Engineer: What surface does this nanobody cover on its target, phosphinothricin N-acetyltransferase?

Target sequence: MPGTAEVQVRPGVEEDLKPLTDLYNHYVRETPITFDTEPFTPEERRPWLLSHPEDGPYRLRVATDAESQEILGYATSSPYRAKPAYATSVETTVYVAPGAGGRGIGSLLYASLFDALAAEDLHRAYAGIAQPNEASARLHARFGFRHVGTYREVGRKFGRYWDVAWYERPL

Starting nanobody: QLQLVESGGGLVQAGGSLRLSCTASGSYDDWGWFRQGPGKEREFVAVIFALTGRTYYVDSVKGRFTISRDNAKNTLYLQMNSLKSEDTAVYYCAAVVRGYGAETIYWGKGTRVTVSS

Here is the predicted structure of the unmutated complex.
Amino acid sequence: MPGTAEVQVRPGVEEDLKPLTDLYNHYVRETPITFDTEPFTPEERRPWLLSHPEDGPYRLRVATDAESQEILGYATSSPYRAKPAYATSVETTVYVAPGAGGRGIGSLLYASLFDALAAEDLHRAYAGIAQPNEASARLHARFGFRHVGTYREVGRKFGRYWDVAWYERPL
Amino acid sequence: QLQLVESGGGLVQAGGSLRLSCTASGSYDDWGWFRQGPGKEREFVAVIFALTGRTYYVDSVKGRFTISRDNAKNTLYLQMNSLKSEDTAVYYCAAVVRGYGAETIYWGKGTRVTVSS
Repeated sequence: MPGTAEVQVRPGVEEDLKPLTDLYNHYVRETPITFDTEPFTPEERRPWLLSHPEDGPYRLRVATDAESQEILGYATSSPYRAKPAYATSVETTVYVAPGAGGRGIGSLLYASLFDALAAEDLHRAYAGIAQPNEASARLHARFGFRHVGTYREVGRKFGRYWDVAWYERPL
Repeated sequence: QLQLVESGGGLVQAGGSLRLSCTASGSYDDWGWFRQGPGKEREFVAVIFALTGRTYYVDSVKGRFTISRDNAKNTLYLQMNSLKSEDTAVYYCAAVVRGYGAETIYWGKGTRVTVSS
């Protein structure tokens, strides 16, 4: 499509609930990238959407095709733990829509996310990456994450055990 | 496992009030109420976020329902005023625990609210 290589990144909105749920459920059903094992209804994910307002340390950035408005992926920052002592630490995630790989979507999402977080009272970001996932490891390295360690066989899904490699970066 | 026990449902006439309670056995990130009306999907009603204290409501209950919590009792409340027949549903307490790239929703068994006209 002429002029359709353009990708826009914006905050998530109410209308994104169903397509973001559908995207996440693909990963729930098909991959170990999330350890959730049962797909969600959009209503079940509504608190998740609401937990990422347009301001503050917990953000949702959504990548769309500029012409079709199709969702190509999303990235979030979320509390690392629900205790006040951890309030300056976030966990980040990124999900690229099936078929949208190889277009640099993850990089656009992380660039937008970390730009939005720059003014917030945050100190560290953490990411857990189910193994193997070389593309995610490269993305995280590009955005200044360093490997902290790998939890061996920490999750079970699809009848086997999965490692999670943990990464950190300053904010 | 996080356990959730609801109470406070019952039969009430339209325009009346009920207060639902939900006691949790552990920690959570988000805590809220869903409901399932006859022949419908379970739908979001209200949530309070443990870390920020922010609350949100579905549009149909704004101004009539108030979500609150008592941290000392680890208890969530839903004060329901000006009840309408369309509020008839089984109300479920739900808690979300997040971590390590996953989220788990724990559900109570539900408490029935019937609003008669």

Analyst: It covers a helical stretch of the target from Glu43 to Ser51, a loop carrying Thr34, Phe35 and Asp36, and strand residues including Trp166. Structures and outcomes alike are computed, with every effect judged from a predicted interface rather than measured. Numbering is sequential along each chain, without an antibody scheme.

Engineer: If we change the binder's phenylalanine 49 to tyrosine and glycine 101 to arginine, should we expect improvement?

Analyst: No, expect a decline. Tyr49 hydrogen-bonds to the backbone of target Pro47 but loses phenylalanine's packing against Pro47 and Leu50. Arg101 adds hydrogen bonds along the target loop while losing glycine's bond to Glu91. This step alone cannot divide the blame.

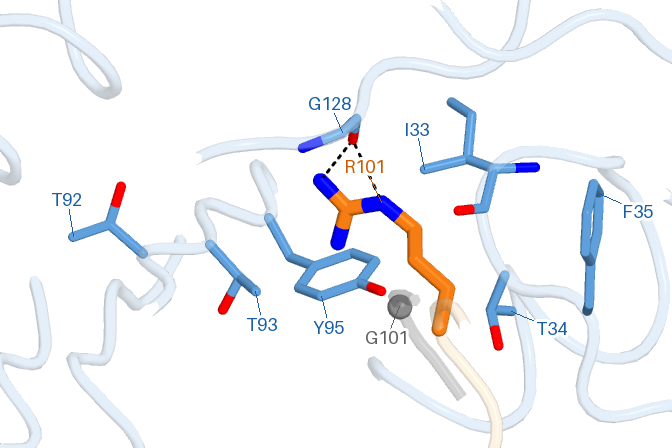
Glycine 101 to arginine, with the old residue gray, the new orange, and target residues including Thr34 and Phe35 blue. These views use one predicted model apiece and draw its polar contacts as dashes; some don't hold up in repeat predictions, and the text doesn't count them.

Engineer: Would swapping the baseline, our best design so far, for phenylalanine 49 to tyrosine alone improve our hit?

Analyst: No, a predicted setback. Tyrosine still meets target Leu50 and Ser51, but trades packing on Pro47 for a hydrogen bond. This patch seems to prefer a plain nonpolar ring.

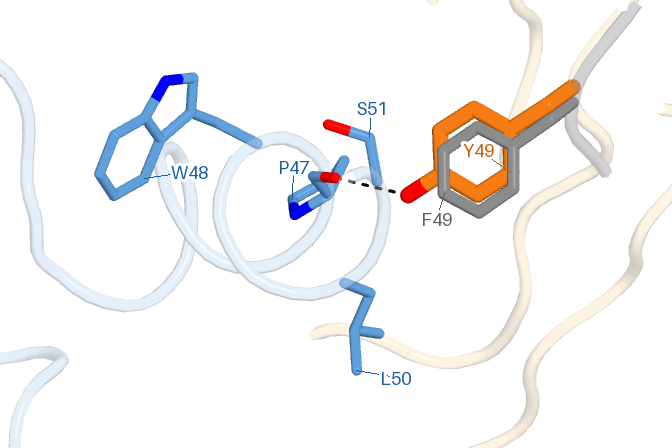
Phenylalanine 49 to tyrosine, beside target Pro47, Leu50 and Ser51.

Engineer: Is valine 47 to glutamate with phenylalanine 49 to tyrosine affinity-enhancing, affinity-reducing or neutral?

Analyst: Predicted to be strongly affinity-reducing. The variant has no reliable placement, so its contacts are unknown. Val47 grazes target Pro47 and Leu50, and a charge near those nonpolar residues may compound the tyrosine's cost.

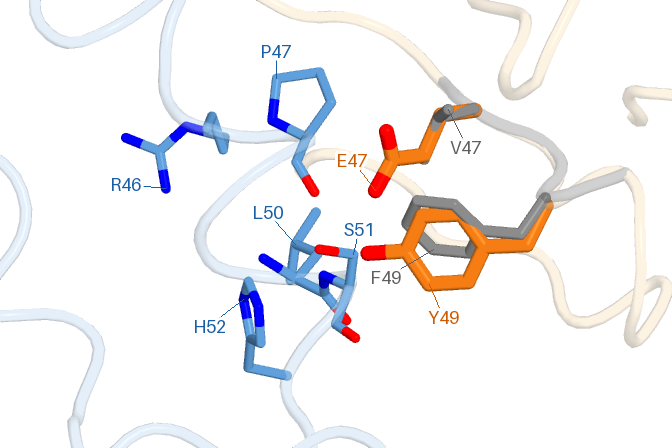
Valine 47 to glutamate and phenylalanine 49 to tyrosine, laid onto the earlier pose near target Pro47 and Leu50.

Engineer: Should we expect improvement from threonine 52 to asparagine with glycine 101 to leucine?

Analyst: Yes, improvement is expected, and both enter the baseline. Leu101 keeps the backbone bond to target Thr34, loses the one to Glu91, gains one to Phe35, and packs against Phe35, Gly128, Ala130 and Val164. Asn52 loses threonine's faint contact with target Tyr58. Filling space that glycine leaves empty is the likelier cause, though neither change is isolated.

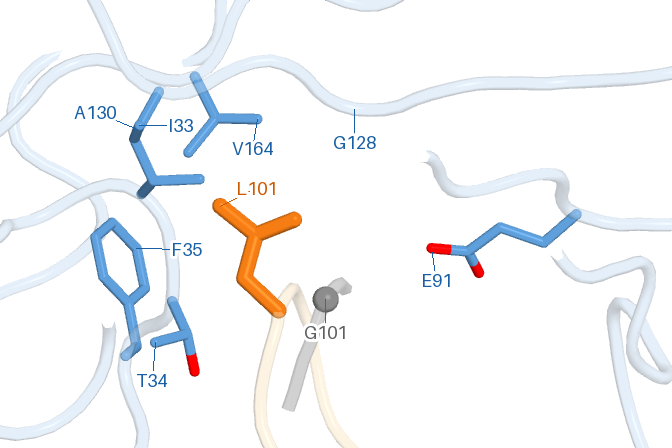
Glycine 101 to leucine, among target Phe35, Gly128, Ala130 and Val164.

Engineer: Would swapping the baseline for arginine 54 to serine help?

Analyst: No, a lateral move is predicted. Arginine only brushes target Pro53 and serine has no steady partner, so there seems little to lose. Arg54 stays.

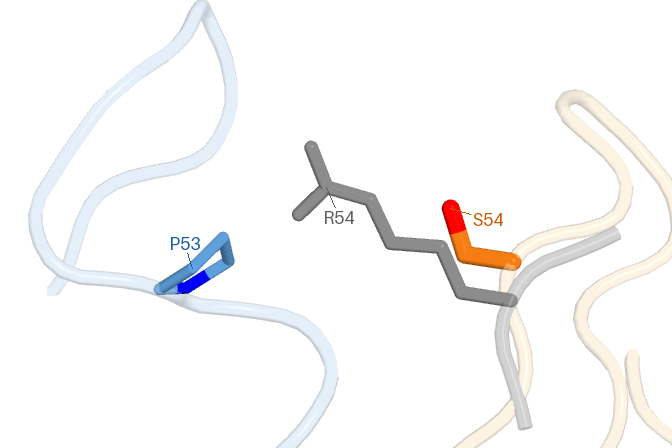
Arginine 54 to serine, near target Pro53.

Engineer: Classify tyrosine 56 to methionine with leucine 101 to valine.

Analyst: Strongly affinity-reducing in the prediction. Met56 rests on target Leu50 as tyrosine does. Val101 keeps the backbone bonds but no longer reaches target Ala130. A shorter side chain, branched near the backbone, may fit poorly, though losing the ring at 56 could also matter.

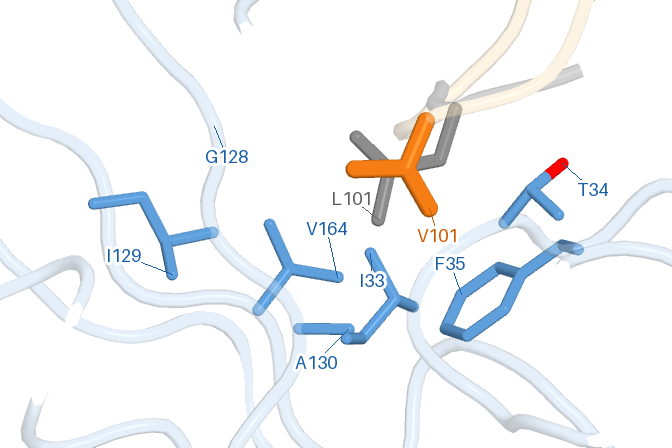
Leucine 101 to valine, among target Phe35, Gly128 and Ala130.

Engineer: If we introduce phenylalanine 49 to leucine and tyrosine 56 to lysine, should the binder improve?

Analyst: No, expect a decline. Leu49 loses target Pro47, while Lys56 keeps the contact with target Leu50. Elsewhere, binder Leu101 loses target Gly128 and Ala130, so one or both rings may help seat the wider interface.

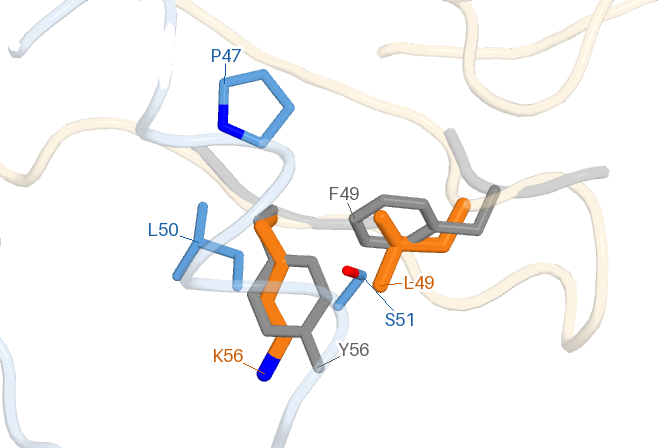
Phenylalanine 49 to leucine and tyrosine 56 to lysine, beside target Pro47, Leu50 and Ser51.

Engineer: Would phenylalanine 49 to methionine with leucine 101 to isoleucine improve on the baseline?

Analyst: No, a large setback is predicted. Met49 keeps phenylalanine's partners, but Ile101 loses target Ala130 and Val164. Isoleucine matches leucine in size, suggesting that the position of the branch matters, although methionine may share the cost.

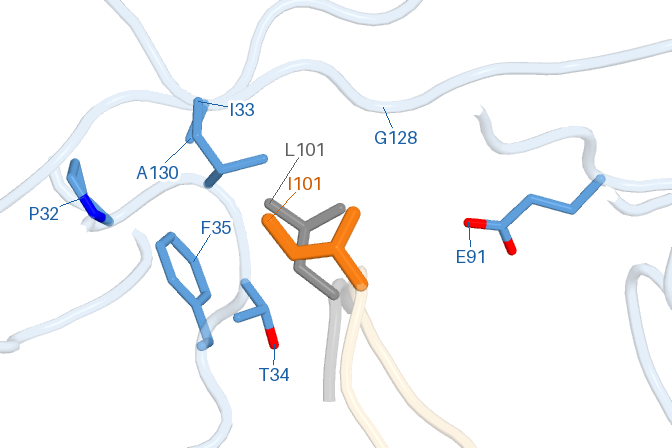
Leucine 101 to isoleucine, among target Phe35, Gly128 and Ala130.

Engineer: How would you classify tyrosine 56 to threonine with tyrosine 100 to phenylalanine?

Analyst: Affinity-reducing, as modelled. Phe100 adds target Val154 and Val164 to its contacts with Tyr151 and Trp166, and Thr56 still touches target Leu50. However, binder Phe49 loses target Pro47, as in the Met56 variant, so Tyr56 may help position that ring.

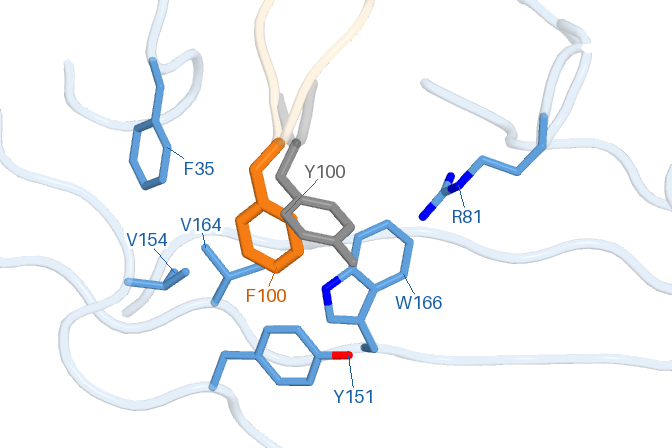
Tyrosine 100 to phenylalanine, among target Tyr151, Val154, Val164 and Trp166.

Engineer: Should we expect arginine 54 to methionine to improve the binder?

Analyst: No, expect no meaningful change. The faint contact with target Pro53 disappears, as with serine, and the baseline stands.

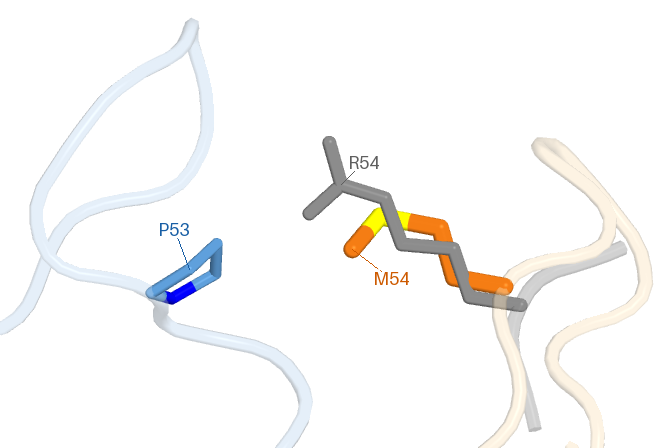
Arginine 54 to methionine, near target Pro53.

Engineer: Would swapping the baseline for glutamate 103 to tyrosine improve our hit?

Analyst: Yes, a predicted improvement, and it carries forward. Tyr103 keeps the backbone bond to target Asp36, adds packing against Phe40, Arg45 and Trp48, and hydrogen-bonds to Trp48's backbone. This partly aromatic site appears to use both the ring and its hydroxyl. Binder Arg54 also gains a salt bridge with target Asp55.

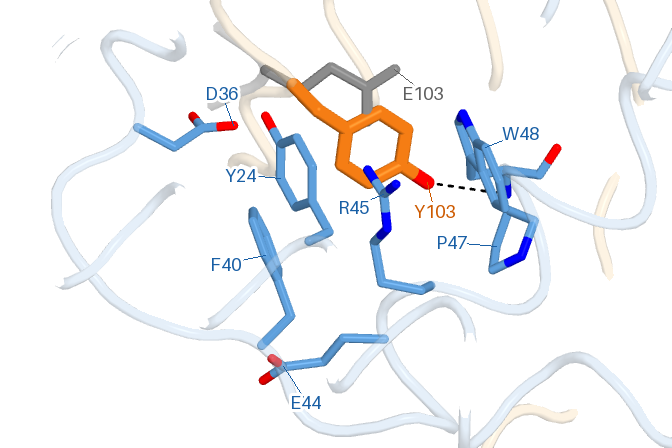
Glutamate 103 to tyrosine, among target Asp36, Phe40, Arg45 and Trp48.

Engineer: Classify tyrosine 100 to valine with alanine 102 to leucine.

Analyst: Predicted neutral, so neither is kept. Val100 holds target Trp166 and adds Val164. Leu102 lies against target Phe35 and Asp36, where alanine only grazes Asp36. The contacts don't explain why the added packing brings no gain.

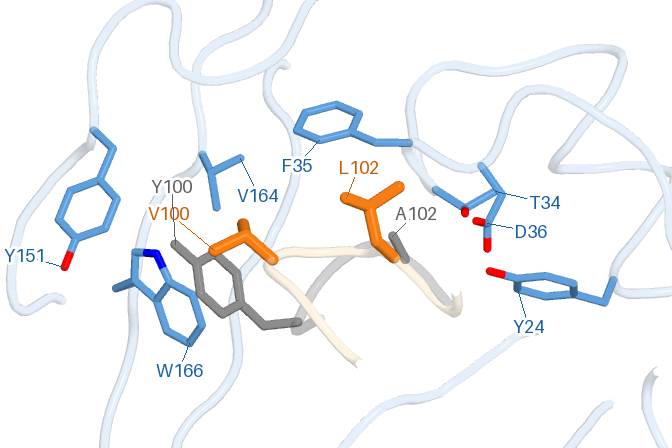
Tyrosine 100 to valine and alanine 102 to leucine, near target Phe35, Asp36, Val164 and Trp166.

Engineer: If we introduce tyrosine 100 to isoleucine and isoleucine 105 to tyrosine, should we expect improvement?

Analyst: No, expect about the same, leaving the baseline in place. Ile100 keeps target Trp166 and adds Phe35, Tyr151 and Val164. Tyr105 keeps target Phe40 but trades packing on Glu44 for a bond to its backbone. The changes could each be neutral, or could cancel.

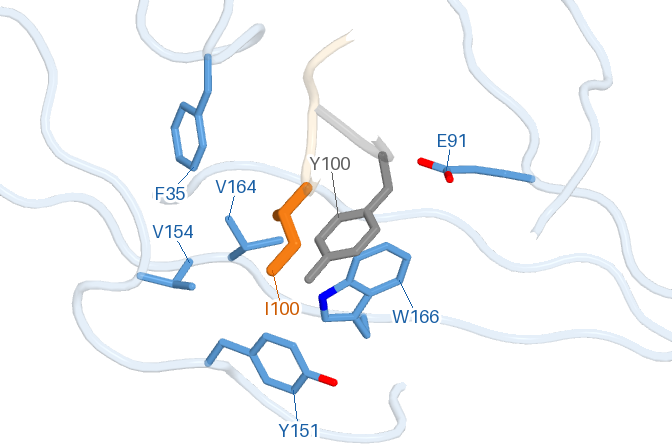
Tyrosine 100 to isoleucine, among target Phe35, Tyr151, Val164 and Trp166.

Engineer: Would arginine 54 to asparagine with isoleucine 105 to glutamate improve on the baseline?

Analyst: No, a large predicted setback. Asn54 loses target Pro53 and the salt bridge with Asp55. Glu105 keeps target Phe40 but loses Glu44, plausibly because like charges repel. Either change may contribute.

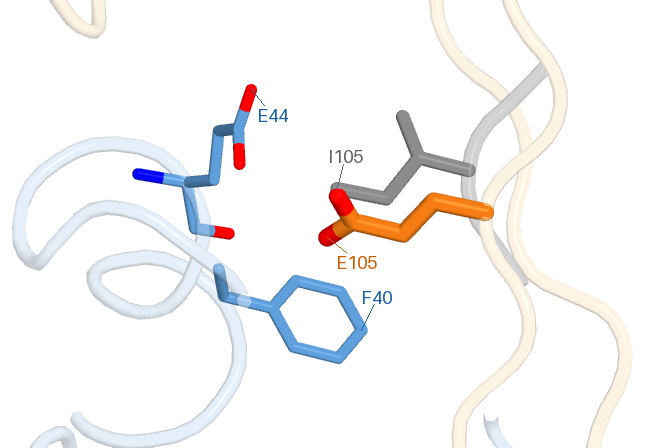
Isoleucine 105 to glutamate, beside target Phe40 and Glu44.

Engineer: How does aspartate 30 to serine with tyrosine 100 to isoleucine classify?

Analyst: Predicted affinity-enhancing, and both join the baseline. Ile100 packs against target Tyr151 and Val164 as well as Trp166. Ser30 grazes target Pro47, where aspartate has no steady contact. Binder Arg98 gains a salt bridge with target Glu91 and a bond to Pro79's backbone. Ile100 also appears in a neutral pair, so it cannot take sole credit.

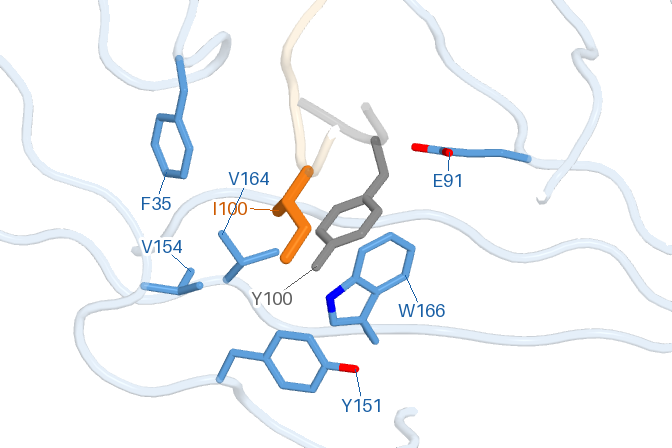
Tyrosine 100 to isoleucine, beside target Tyr151, Val164 and Trp166.

Engineer: Should we expect improvement from phenylalanine 49 to tryptophan with leucine 101 to serine?

Analyst: No, expect a steep decline. The bulkier Trp49 loses target Pro47. Ser101 keeps both backbone bonds but none of leucine's packing, probably being too small and polar for that pocket. This step does not separate the two costs.

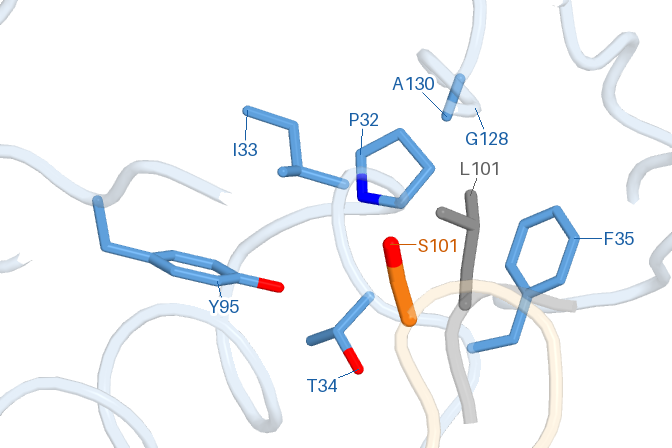
Leucine 101 to serine, among target Thr34, Phe35, Gly128 and Ala130.

Engineer: Would swapping the baseline for asparagine 52 to tyrosine with isoleucine 100 to valine help?

Analyst: No, the prediction is a lateral move, and neither is kept. Tyr52 turns a light touch on target Tyr58 into packing, while the shorter Val100 loses target Tyr151. These may offset each other. Binder Arg54 also loses its salt bridge.

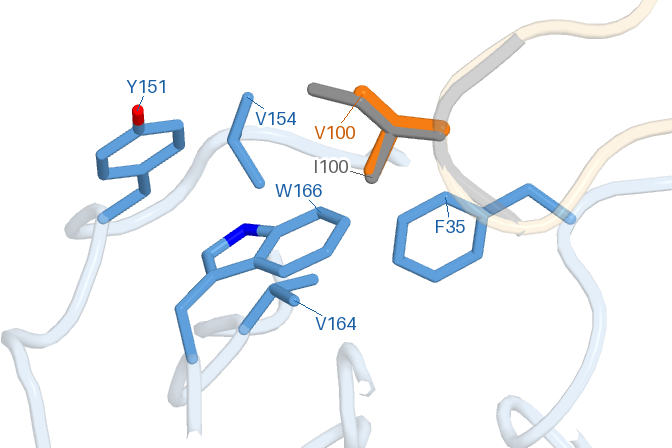
Isoleucine 100 to valine, beside target Tyr151, Val164 and Trp166.

Engineer: Classify asparagine 52 to histidine.

Analyst: Neutral as modelled, so Asn52 stays. Both side chains only skim target Tyr58. Binder Leu51 loses target Pro84 and binder Arg54 loses target Asp55, suggesting neither contact is essential.

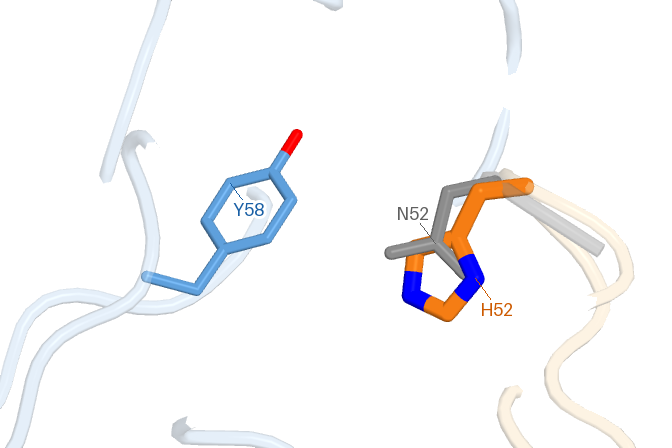
Asparagine 52 to histidine, near target Tyr58.

Engineer: Which design ranks best overall?

Analyst: The one combining aspartate 30 to serine, threonine 52 to asparagine, tyrosine 100 to isoleucine, glycine 101 to leucine and glutamate 103 to tyrosine. It ranks far above the start, with a confidently predicted interface.

Its sequence: QLQLVESGGGLVQAGGSLRLSCTASGSYDSWGWFRQGPGKEREFVAVIFALNGRTYYVDSVKGRFTISRDNAKNTLYLQMNSLKSEDTAVYYCAAVVRGILAYTIYWGKGTRVTVSS

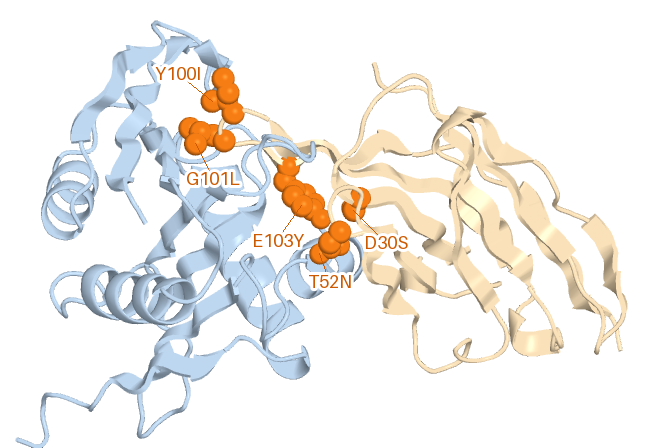
The whole final complex, target pale blue and binder pale orange, with side chains that differ from the start as orange spheres.

Engineer: What does this target want from a binder?

Analyst: The predictions favor well-fitted nonpolar side chains on a binder loop whose backbone bonds to target Thr34, Phe35 and Asp36. At binder position 101 they favor leucine, which reaches target Ala130 and Val164. Variants with valine, isoleucine or serine fare far worse, though each carries a second change. At 103 they favor tyrosine against target Phe40, Arg45 and Trp48, the only gain traced to a single change. Position 100 appears more tolerant, with isoleucine covering target Tyr151, Val164 and Trp166 in the best design.

Along the target helix, they favor keeping binder Phe49 on Pro47, Tyr56 on Leu50, and Ile105 against Glu44 and nearby Phe40. They disfavor a hydroxyl on the ring at 49 and, on evidence from paired changes, other replacements at 49 or 56 and glutamate at binder positions 47 or 105. Binder positions 52 and 54 seem to allow more freedom. An added hydrogen bond is not expected to help when it costs well-fitted packing.